Mutating an antibody against a Microbacterium phosphopantetheine-binding protein

The target is a phosphopantetheine-binding protein from Microbacterium, or possibly one domain of it. The site in question is a mostly helical surface that mixes hydrophobic, polar and acidic side chains. The binder is an antibody Fv, the paired variable domains of a heavy and a light chain.

Target sequence: MSIDQISTDSSHVATSIRDYMTSGMSSPSAQALTDDDNIFELGFVTSLFAMQLLDFVEEEFSVEIPDDEITLANFSSVARLTALVTRLRDDHAA

Starting design: VH: QVQLLESGAELARPGASVKLSCKASGYTSDIDYVQWVRQRPGQGLEWIGAILPGNGVTRYSQKFKGKATLTADTSSSTASMQLSSLASEDSAVYYCARFYSKGEYWGQGTSVTVSS VL: DIQMTQSPSSLSASLGGKVTITCKANQDIKKYLAWYQHKPGKGPRLLIYYSYRLLSGISSRFSGSGSGRDYSFSISNLEPEDAATYYCLQYSPDPDTFGGGTKLEIK

The predicted pose of the binder on its target:
Amino acid sequence: MSIDQISTDSSHVATSIRDYMTSGMSSPSAQALTDDDNIFELGFVTSLFAMQLLDFVEEEFSVEIPDDEITLANFSSVARLTALVTRLRDDHAA
Amino acid sequence: QVQLLESGAELARPGASVKLSCKASGYTSDIDYVQWVRQRPGQGLEWIGAILPGNGVTRYSQKFKGKATLTADTSSSTASMQLSSLASEDSAVYYCARFYSKGEYWGQGTSVTVSS
Amino acid sequence: DIQMTQSPSSLSASLGGKVTITCKANQDIKKYLAWYQHKPGKGPRLLIYYSYRLLSGISSRFSGSGSGRDYSFSISNLEPEDAATYYCLQYSPDPDTFGGGTKLEIK
């Protein structure tokens, strides 16, 4: 996979996740969310939303996230999820 | 699969405190909130609160702030809820739940009876 | 906290029929709404989340729809085991809030 393809896929992935996160948030403070903000520490994520976010990511990007990668380290921000999705898509394509 | 085992029934006097526990067996992750819900006799379901064991973040309904205190111990896969200053209106069945991966898992319910 | 108005509070229906239950939020909840089934002596059971998404393993006789403040839940081709109390739950914004419940009896 070329560096250009990886960069383009990562940008598209981040945009999709960001739009999903911000379009679903009801709090006015959530509209200021940055890609590095920790959505779990900010207290906006419920257990249903975590499950919903997992389902969105797997369906939208056609990936299957291994159970041992369903972690705070990977799910806590747009940037973190983008990195996870990009890596999983690269591994699958390889 | 995850199974949730709640602690046994509690009988308490008004003004006392009780601590309910919810232990997961099987694999869990650090992004699974543990939720608590109750049902008083003849009433509907009430959402109490949730805790994320991985970082200790808690959320409470306004009604239960000061009544319920949620804690979690990731090393034992156990979440706990302490109910304080018990009154007769706290007599209910209390449920815990976790959403893990693509599953929903509920405990069997713990009965709390507050009587003089 | 968000207020969820669920209606009707109870209803009775015949086997093979269809019922519809509604929930109205006092503000836009952007489809962050779930539907639960609850039977005495058992824990609640999640049926639908995100307004319309059926949880894996749940019968397609259950369906949900709605957006904004107004949401609907339907059960088609009613079976005896559908007798239960049904609840909506909004799960964003914080905190989560149940509707008042709808007791369904099958005659």

Nothing here is measured in a lab: the structures are computed, and a prediction model's assessment of the interface decides each effect. Numbering runs sequentially along each chain, not by an antibody scheme. Binder residues are marked heavy or light, and all others belong to the target.

At the start, heavy I31 lies against a largely hydrophobic patch of F40, I70, T71, L72 and F75. Heavy Y33, heavy F99 and light Y91 gather around the stretch from V45 to L48, while light Y32, Y49, Y50 and Y91 surround the target's Q52. Salt bridges join heavy K102 to E58 and light R53 to E59. Each step mutates the working design, meaning the best one so far.

Step 1 is light A34M, in CDR-L1, and its predicted effect is a large loss of affinity. The alanine only grazes L48, whereas methionine packs against it. Although new contacts appear elsewhere, heavy Y33 loses F40 and its hydrogen bond to the V45 backbone, and light Y32 loses F49. Changes in both chains suggest that the longer side chain lacks room and shifts the target. The alanine stays.

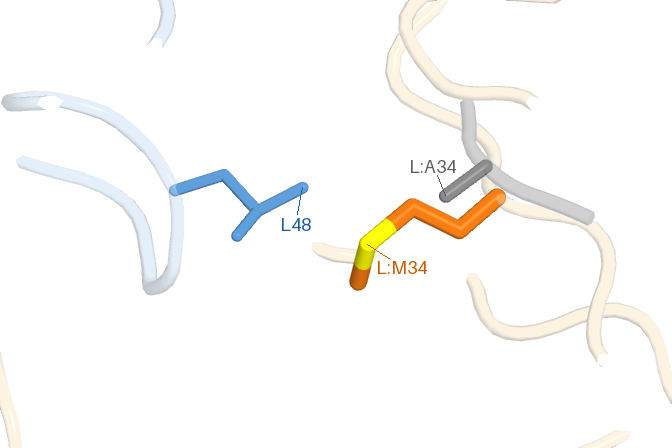
Light A34M beside target L48, with the old side chain in gray, the new one in orange and the target in blue. Only one of the repeated predictions is pictured each time, with dashes for its possible hydrogen bonds; some don't hold up in repeat predictions, and the text doesn't count them.

If heavy S101Y is introduced in CDR-H3, as in step 2, the computed verdict for binding is essentially no change. Serine sits at the fringe of M51, L54, D67 and I70. Tyrosine rests against D67 and heavy K102 gains L54, but heavy Y27 gives up its own contact with D67. The ring seems mainly to redistribute contacts, and it is not kept.

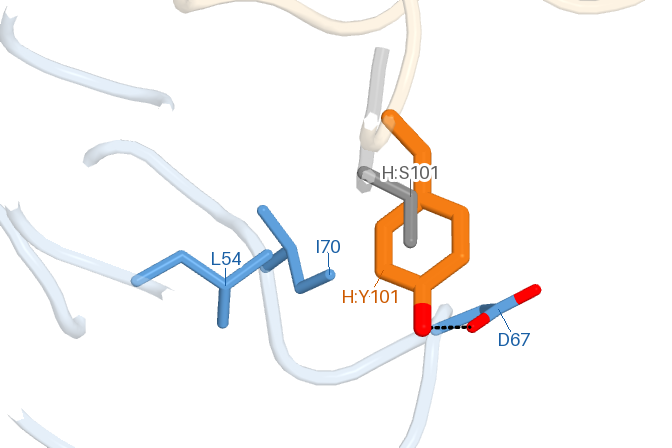
Heavy S101Y with target L54, D67 and I70.

Step 3's variant, heavy Y33E in CDR-H1, is expected to leave the binder about as able to bind the target. Tyrosine covers F40, V45, T46 and S47 and hydrogen-bonds to the V45 backbone. Glutamate concentrates on S47, through packing and hydrogen bonds. These polar contacts may compensate for the lost aromatic surface. The working design is unchanged.

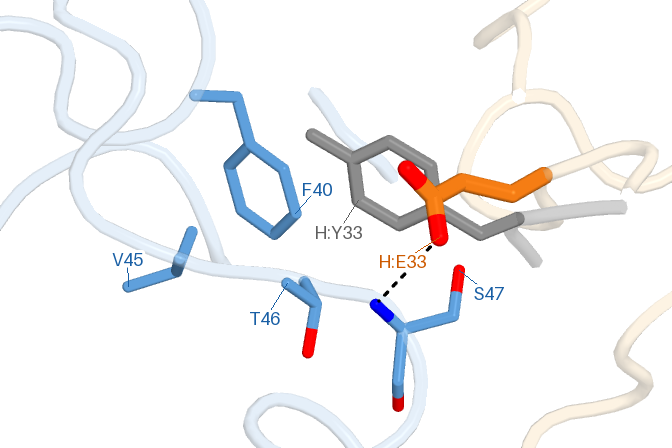
Heavy Y33E with target F40, V45, T46 and S47.

Step 4 tries heavy Y33L, which is predicted to be affinity-neutral. Leucine still reaches F40, T46 and S47, but it loses V45 and cannot supply the tyrosine's hydrogen bond. Elsewhere, heavy E104 gains a hydrogen bond to S47. Since aromatic, acidic and aliphatic residues fare alike here, neither the ring nor its hydroxyl appears essential. Tyrosine remains in place.

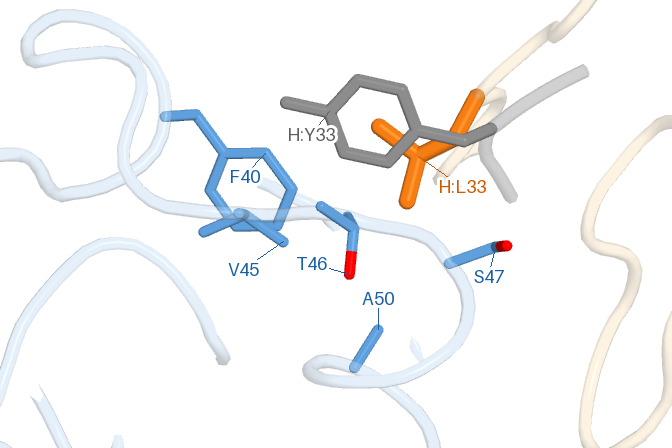
Heavy Y33L with target F40, V45, T46, S47 and A50.

When step 5 introduces heavy I31L in CDR-H1, modelled binding holds about level. Leucine meets F40, I70, T71, L72 and F75 just as isoleucine does. The two are equal in size and differ in branching, so this patch apparently accepts either shape of hydrophobic side chain. The mutation is not carried forward.

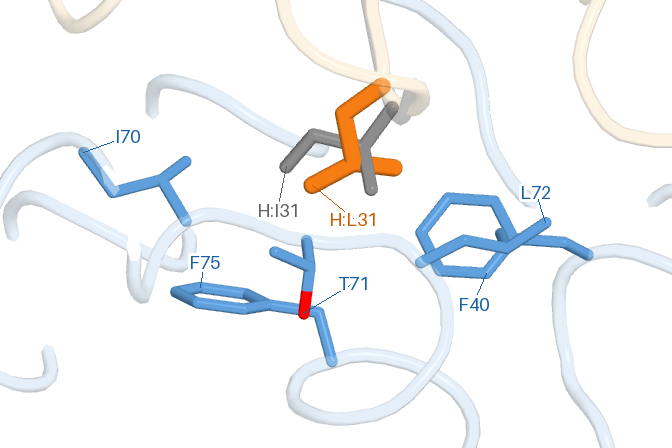
Heavy I31L with target F40, I70, T71, L72 and F75.

Step 6 pairs light Y32F with light A34Y, a variant predicted to be far less able to bind. Light Y32 lies against G24, F49 and Q52, whereas the phenylalanine meets Q52 and D55. The new light Y34 finds no stable contact, even with the alanine's neighbor L48, and heavy I31 and heavy Y33 both come away from F40. Neither mutation is isolated, but the resemblance to step 1 suggests that bulk at light position 34 disturbs the fit. Both are discarded.

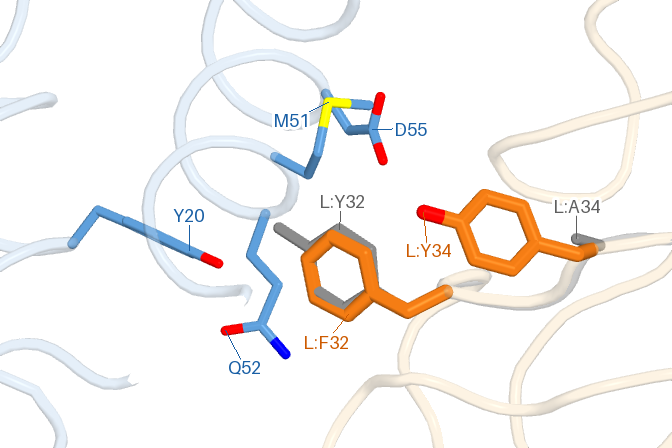
Light Y32F and light A34Y, with the old binder overlaid on the new pose, near target Y20, M51, Q52 and D55.

For step 7, heavy Y100F in CDR-H3, the prediction is little change in affinity. Tyrosine leans on D67, while phenylalanine, which lacks the hydroxyl, has no lasting contact with the target. That contact therefore seems to contribute little. The working design keeps its tyrosine.

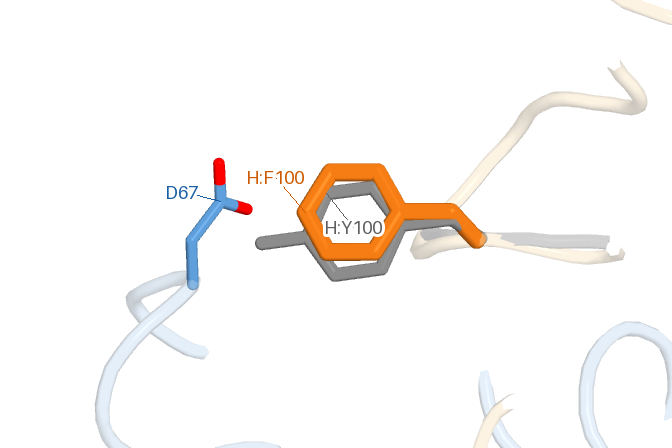
Heavy Y100F with target D67.

If heavy K102R and light S92Y are introduced together, as in step 8, the computed verdict is improved binding. In CDR-H3, the lysine pairs only with E58. Arginine keeps that salt bridge, adds one to D67, hydrogen-bonds to the I65 backbone and lies along L54 and I70. Its broad guanidinium group can donate hydrogen bonds in several directions, which suits this cluster of oxygen atoms.

In CDR-L3, the serine has no steady partner, and the tyrosine only brushes S23 through S26. Elsewhere some packing is lost, including that of heavy Y33 on F40. The contacts make arginine the likelier source of the gain, but neither mutation is tried alone, so the credit belongs to the pair. Both enter the working design.

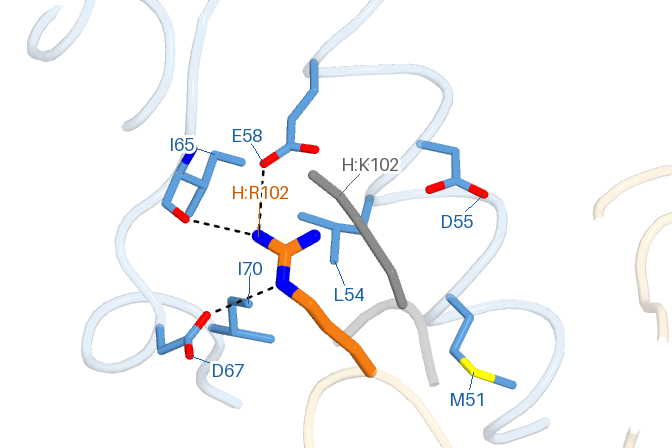
Heavy K102R with target L54, E58, I65, D67 and I70 among the residues drawn.

Step 9's variant, heavy D30Y with light D96H, is expected to bind about as well as the new working design. Heavy D30 touches T71, and the tyrosine extends to D67 and D68 while its backbone hydrogen-bonds to that of L72. In CDR-L3, histidine settles against T46, which the aspartate hardly reaches. The contacts do not explain why this extra packing brings no gain. Neither mutation is kept.

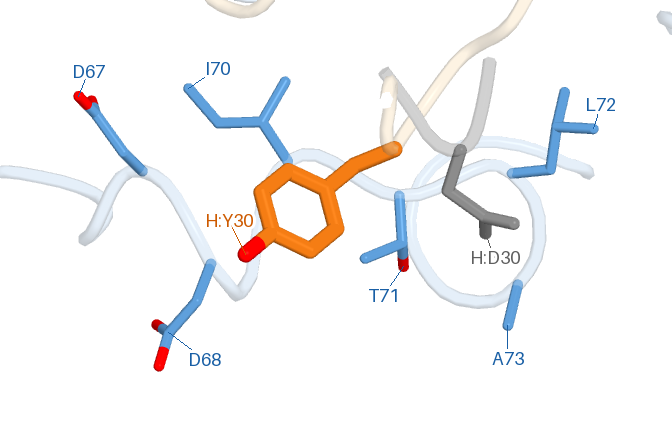
Heavy D30Y with target D67, D68, I70, T71, L72 and A73.

Step 10 combines heavy L52I with light Y91L, and the pair is predicted to reduce affinity. In CDR-H2, isoleucine touches F40 as leucine does. In CDR-L3, the tyrosine packs against L48 and Q52 and hydrogen-bonds to Q52, whereas its replacement keeps L48, picks up T46 and loses Q52 altogether. Light Y32 also parts from F49. The light mutation looks the more disruptive, though this step cannot separate the two. Both are dropped.

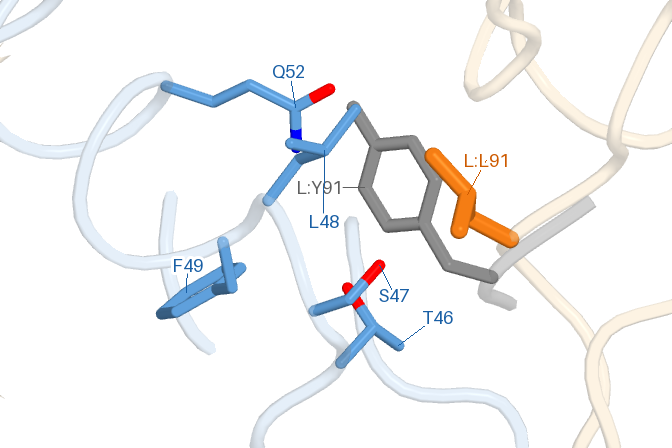
Light Y91L with target T46, S47, L48, F49 and Q52.

With heavy L52P introduced in step 11, modelled binding improves. Proline makes only glancing contact with F40, less than leucine does, but the neighboring heavy P53 now packs against F40 and L72. Heavy E104 also gains a hydrogen bond to S47. Proline restricts the backbone, so it may hold CDR-H2 in a shape that presents its neighbor to the hydrophobic patch. The mutation joins the working design.

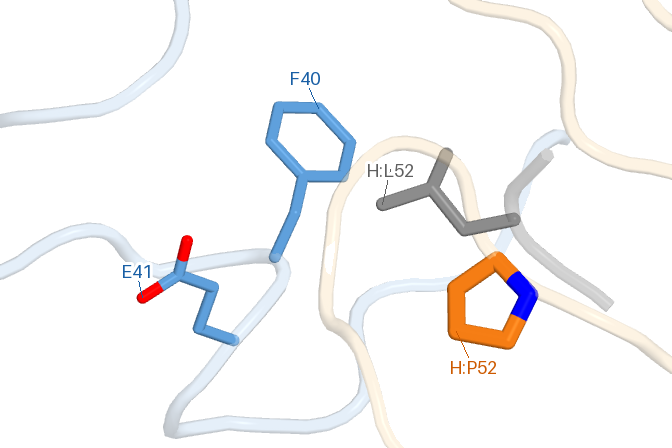
Heavy L52P with target F40 and E41.

Step 12's variant, light R53K in CDR-L2, is predicted to leave the binder about as able to bind. Arginine forms salt bridges with D55 and E59. Lysine keeps the one to E59 and still rests against D55. A positive charge near these acids may be enough, although no uncharged residue is tried. Arginine stays.

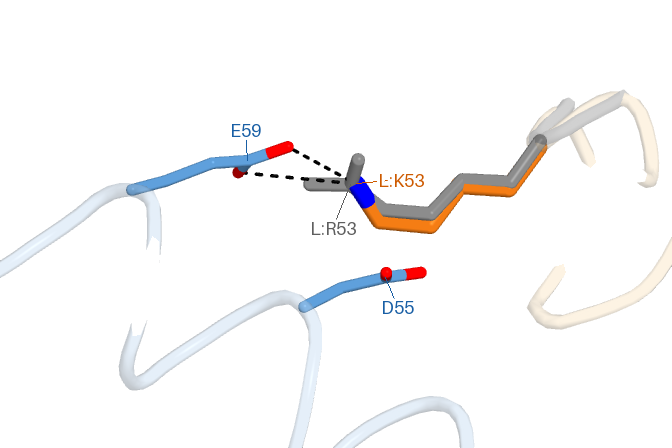
Light R53K with target D55 and E59.

Step 13 makes heavy F99I and light L55Q, computed together as affinity-neutral. In CDR-H3, phenylalanine covers S47, A50 and M51, and isoleucine covers S47, L48 and M51. In CDR-L2, leucine and glutamine alike only skim M51. Heavy S101 gains L54 and light L46 gains M51, perhaps making up for the missing ring, while heavy E104 loses its hydrogen bond to S47. Neither mutation is adopted.

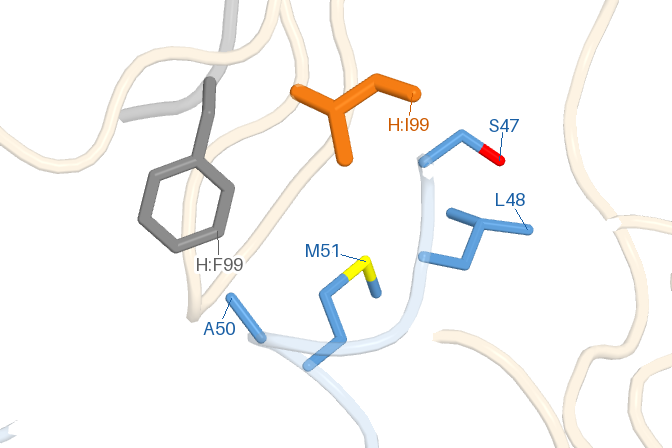
Heavy F99I with target S47, L48, A50 and M51.

If light Y91L is introduced alone, as in step 14, the predicted verdict is a large impairment of binding. Leucine again reaches T46 and L48 but gives up the tyrosine's packing and hydrogen bond with Q52. Light Y32 loses F49, and light Y92 loses G24. This isolates the mutation suspected in step 10, now in a design carrying heavy P52. The tyrosine probably matters because it spans hydrophobic L48 and polar Q52, which a shorter, nonpolar side chain cannot do. It is retained.

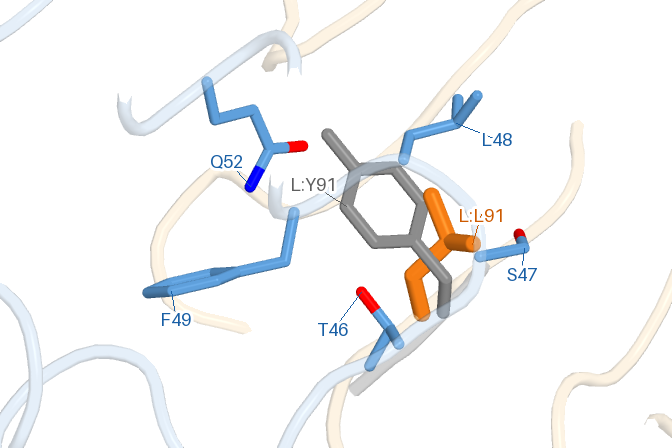
Light Y91L beside target T46, S47, L48, F49 and Q52.

Step 15's variant, heavy F99I alone, is expected to bind about as well as the working design. Isoleucine keeps S47 and trades the phenylalanine's A50 and M51 for L48. As in step 13, heavy S101 picks up L54 and light L46 picks up M51. The hydrogen bond from heavy E104 to S47 again disappears without evident cost, which argues against it as the main reason for the gain in step 11. Phenylalanine stays.

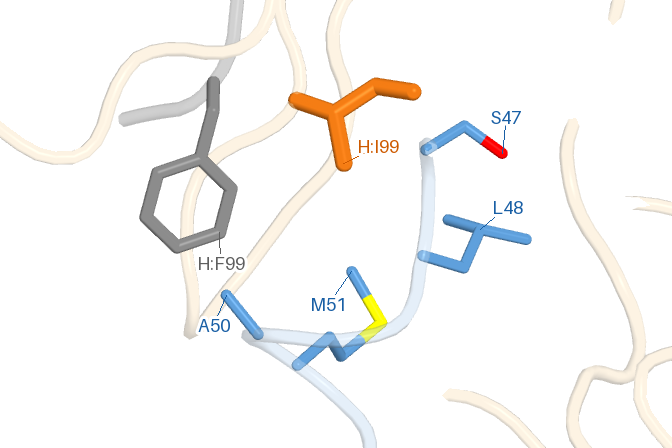
Heavy F99I beside target S47, L48, A50 and M51.

The best design overall is the one from step 11, carrying heavy L52P, heavy K102R and light S92Y. It is predicted to bind better than the start, and its interface is modelled with confidence.

Final design: VH: QVQLLESGAELARPGASVKLSCKASGYTSDIDYVQWVRQRPGQGLEWIGAIPPGNGVTRYSQKFKGKATLTADTSSSTASMQLSSLASEDSAVYYCARFYSRGEYWGQGTSVTVSS VL: DIQMTQSPSSLSASLGGKVTITCKANQDIKKYLAWYQHKPGKGPRLLIYYSYRLLSGISSRFSGSGSGRDYSFSISNLEPEDAATYYCLQYYPDPDTFGGGTKLEIK

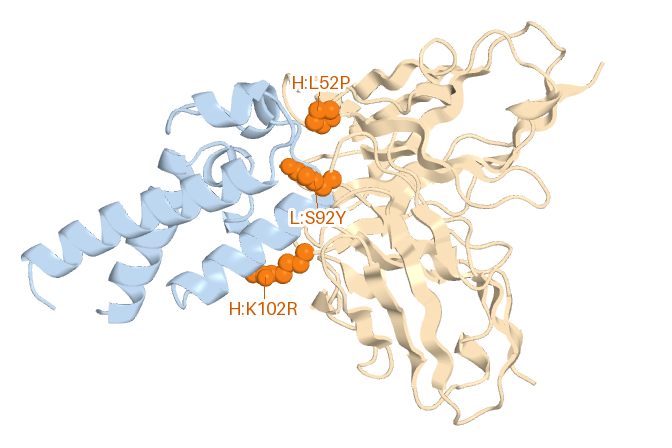
The whole final complex, with the target in pale blue, the binder in pale orange and the side chains that differ from the start as orange spheres.

Against this target, the predictions favor tyrosine at light position 91, spanning L48 and Q52, and a small residue such as alanine at light position 34. On the patch around F40 and L72, they favor isoleucine or leucine at heavy position 31, along with proline at heavy position 52 beside heavy P53. The acidic residues are best met by positive charges among the designs tried: arginine at heavy position 102 for E58 and D67, favored together with tyrosine at light position 92, and either arginine or lysine at light position 53 for E59.

Heavy positions 30, 33, 99, 100 and 101 and light positions 55 and 96 tolerate the replacements tried, with no predicted gain even where contacts are added. What the predictions disfavor is bulk at light position 34, beside L48, and a leucine at light position 91 that gives up the hold on Q52.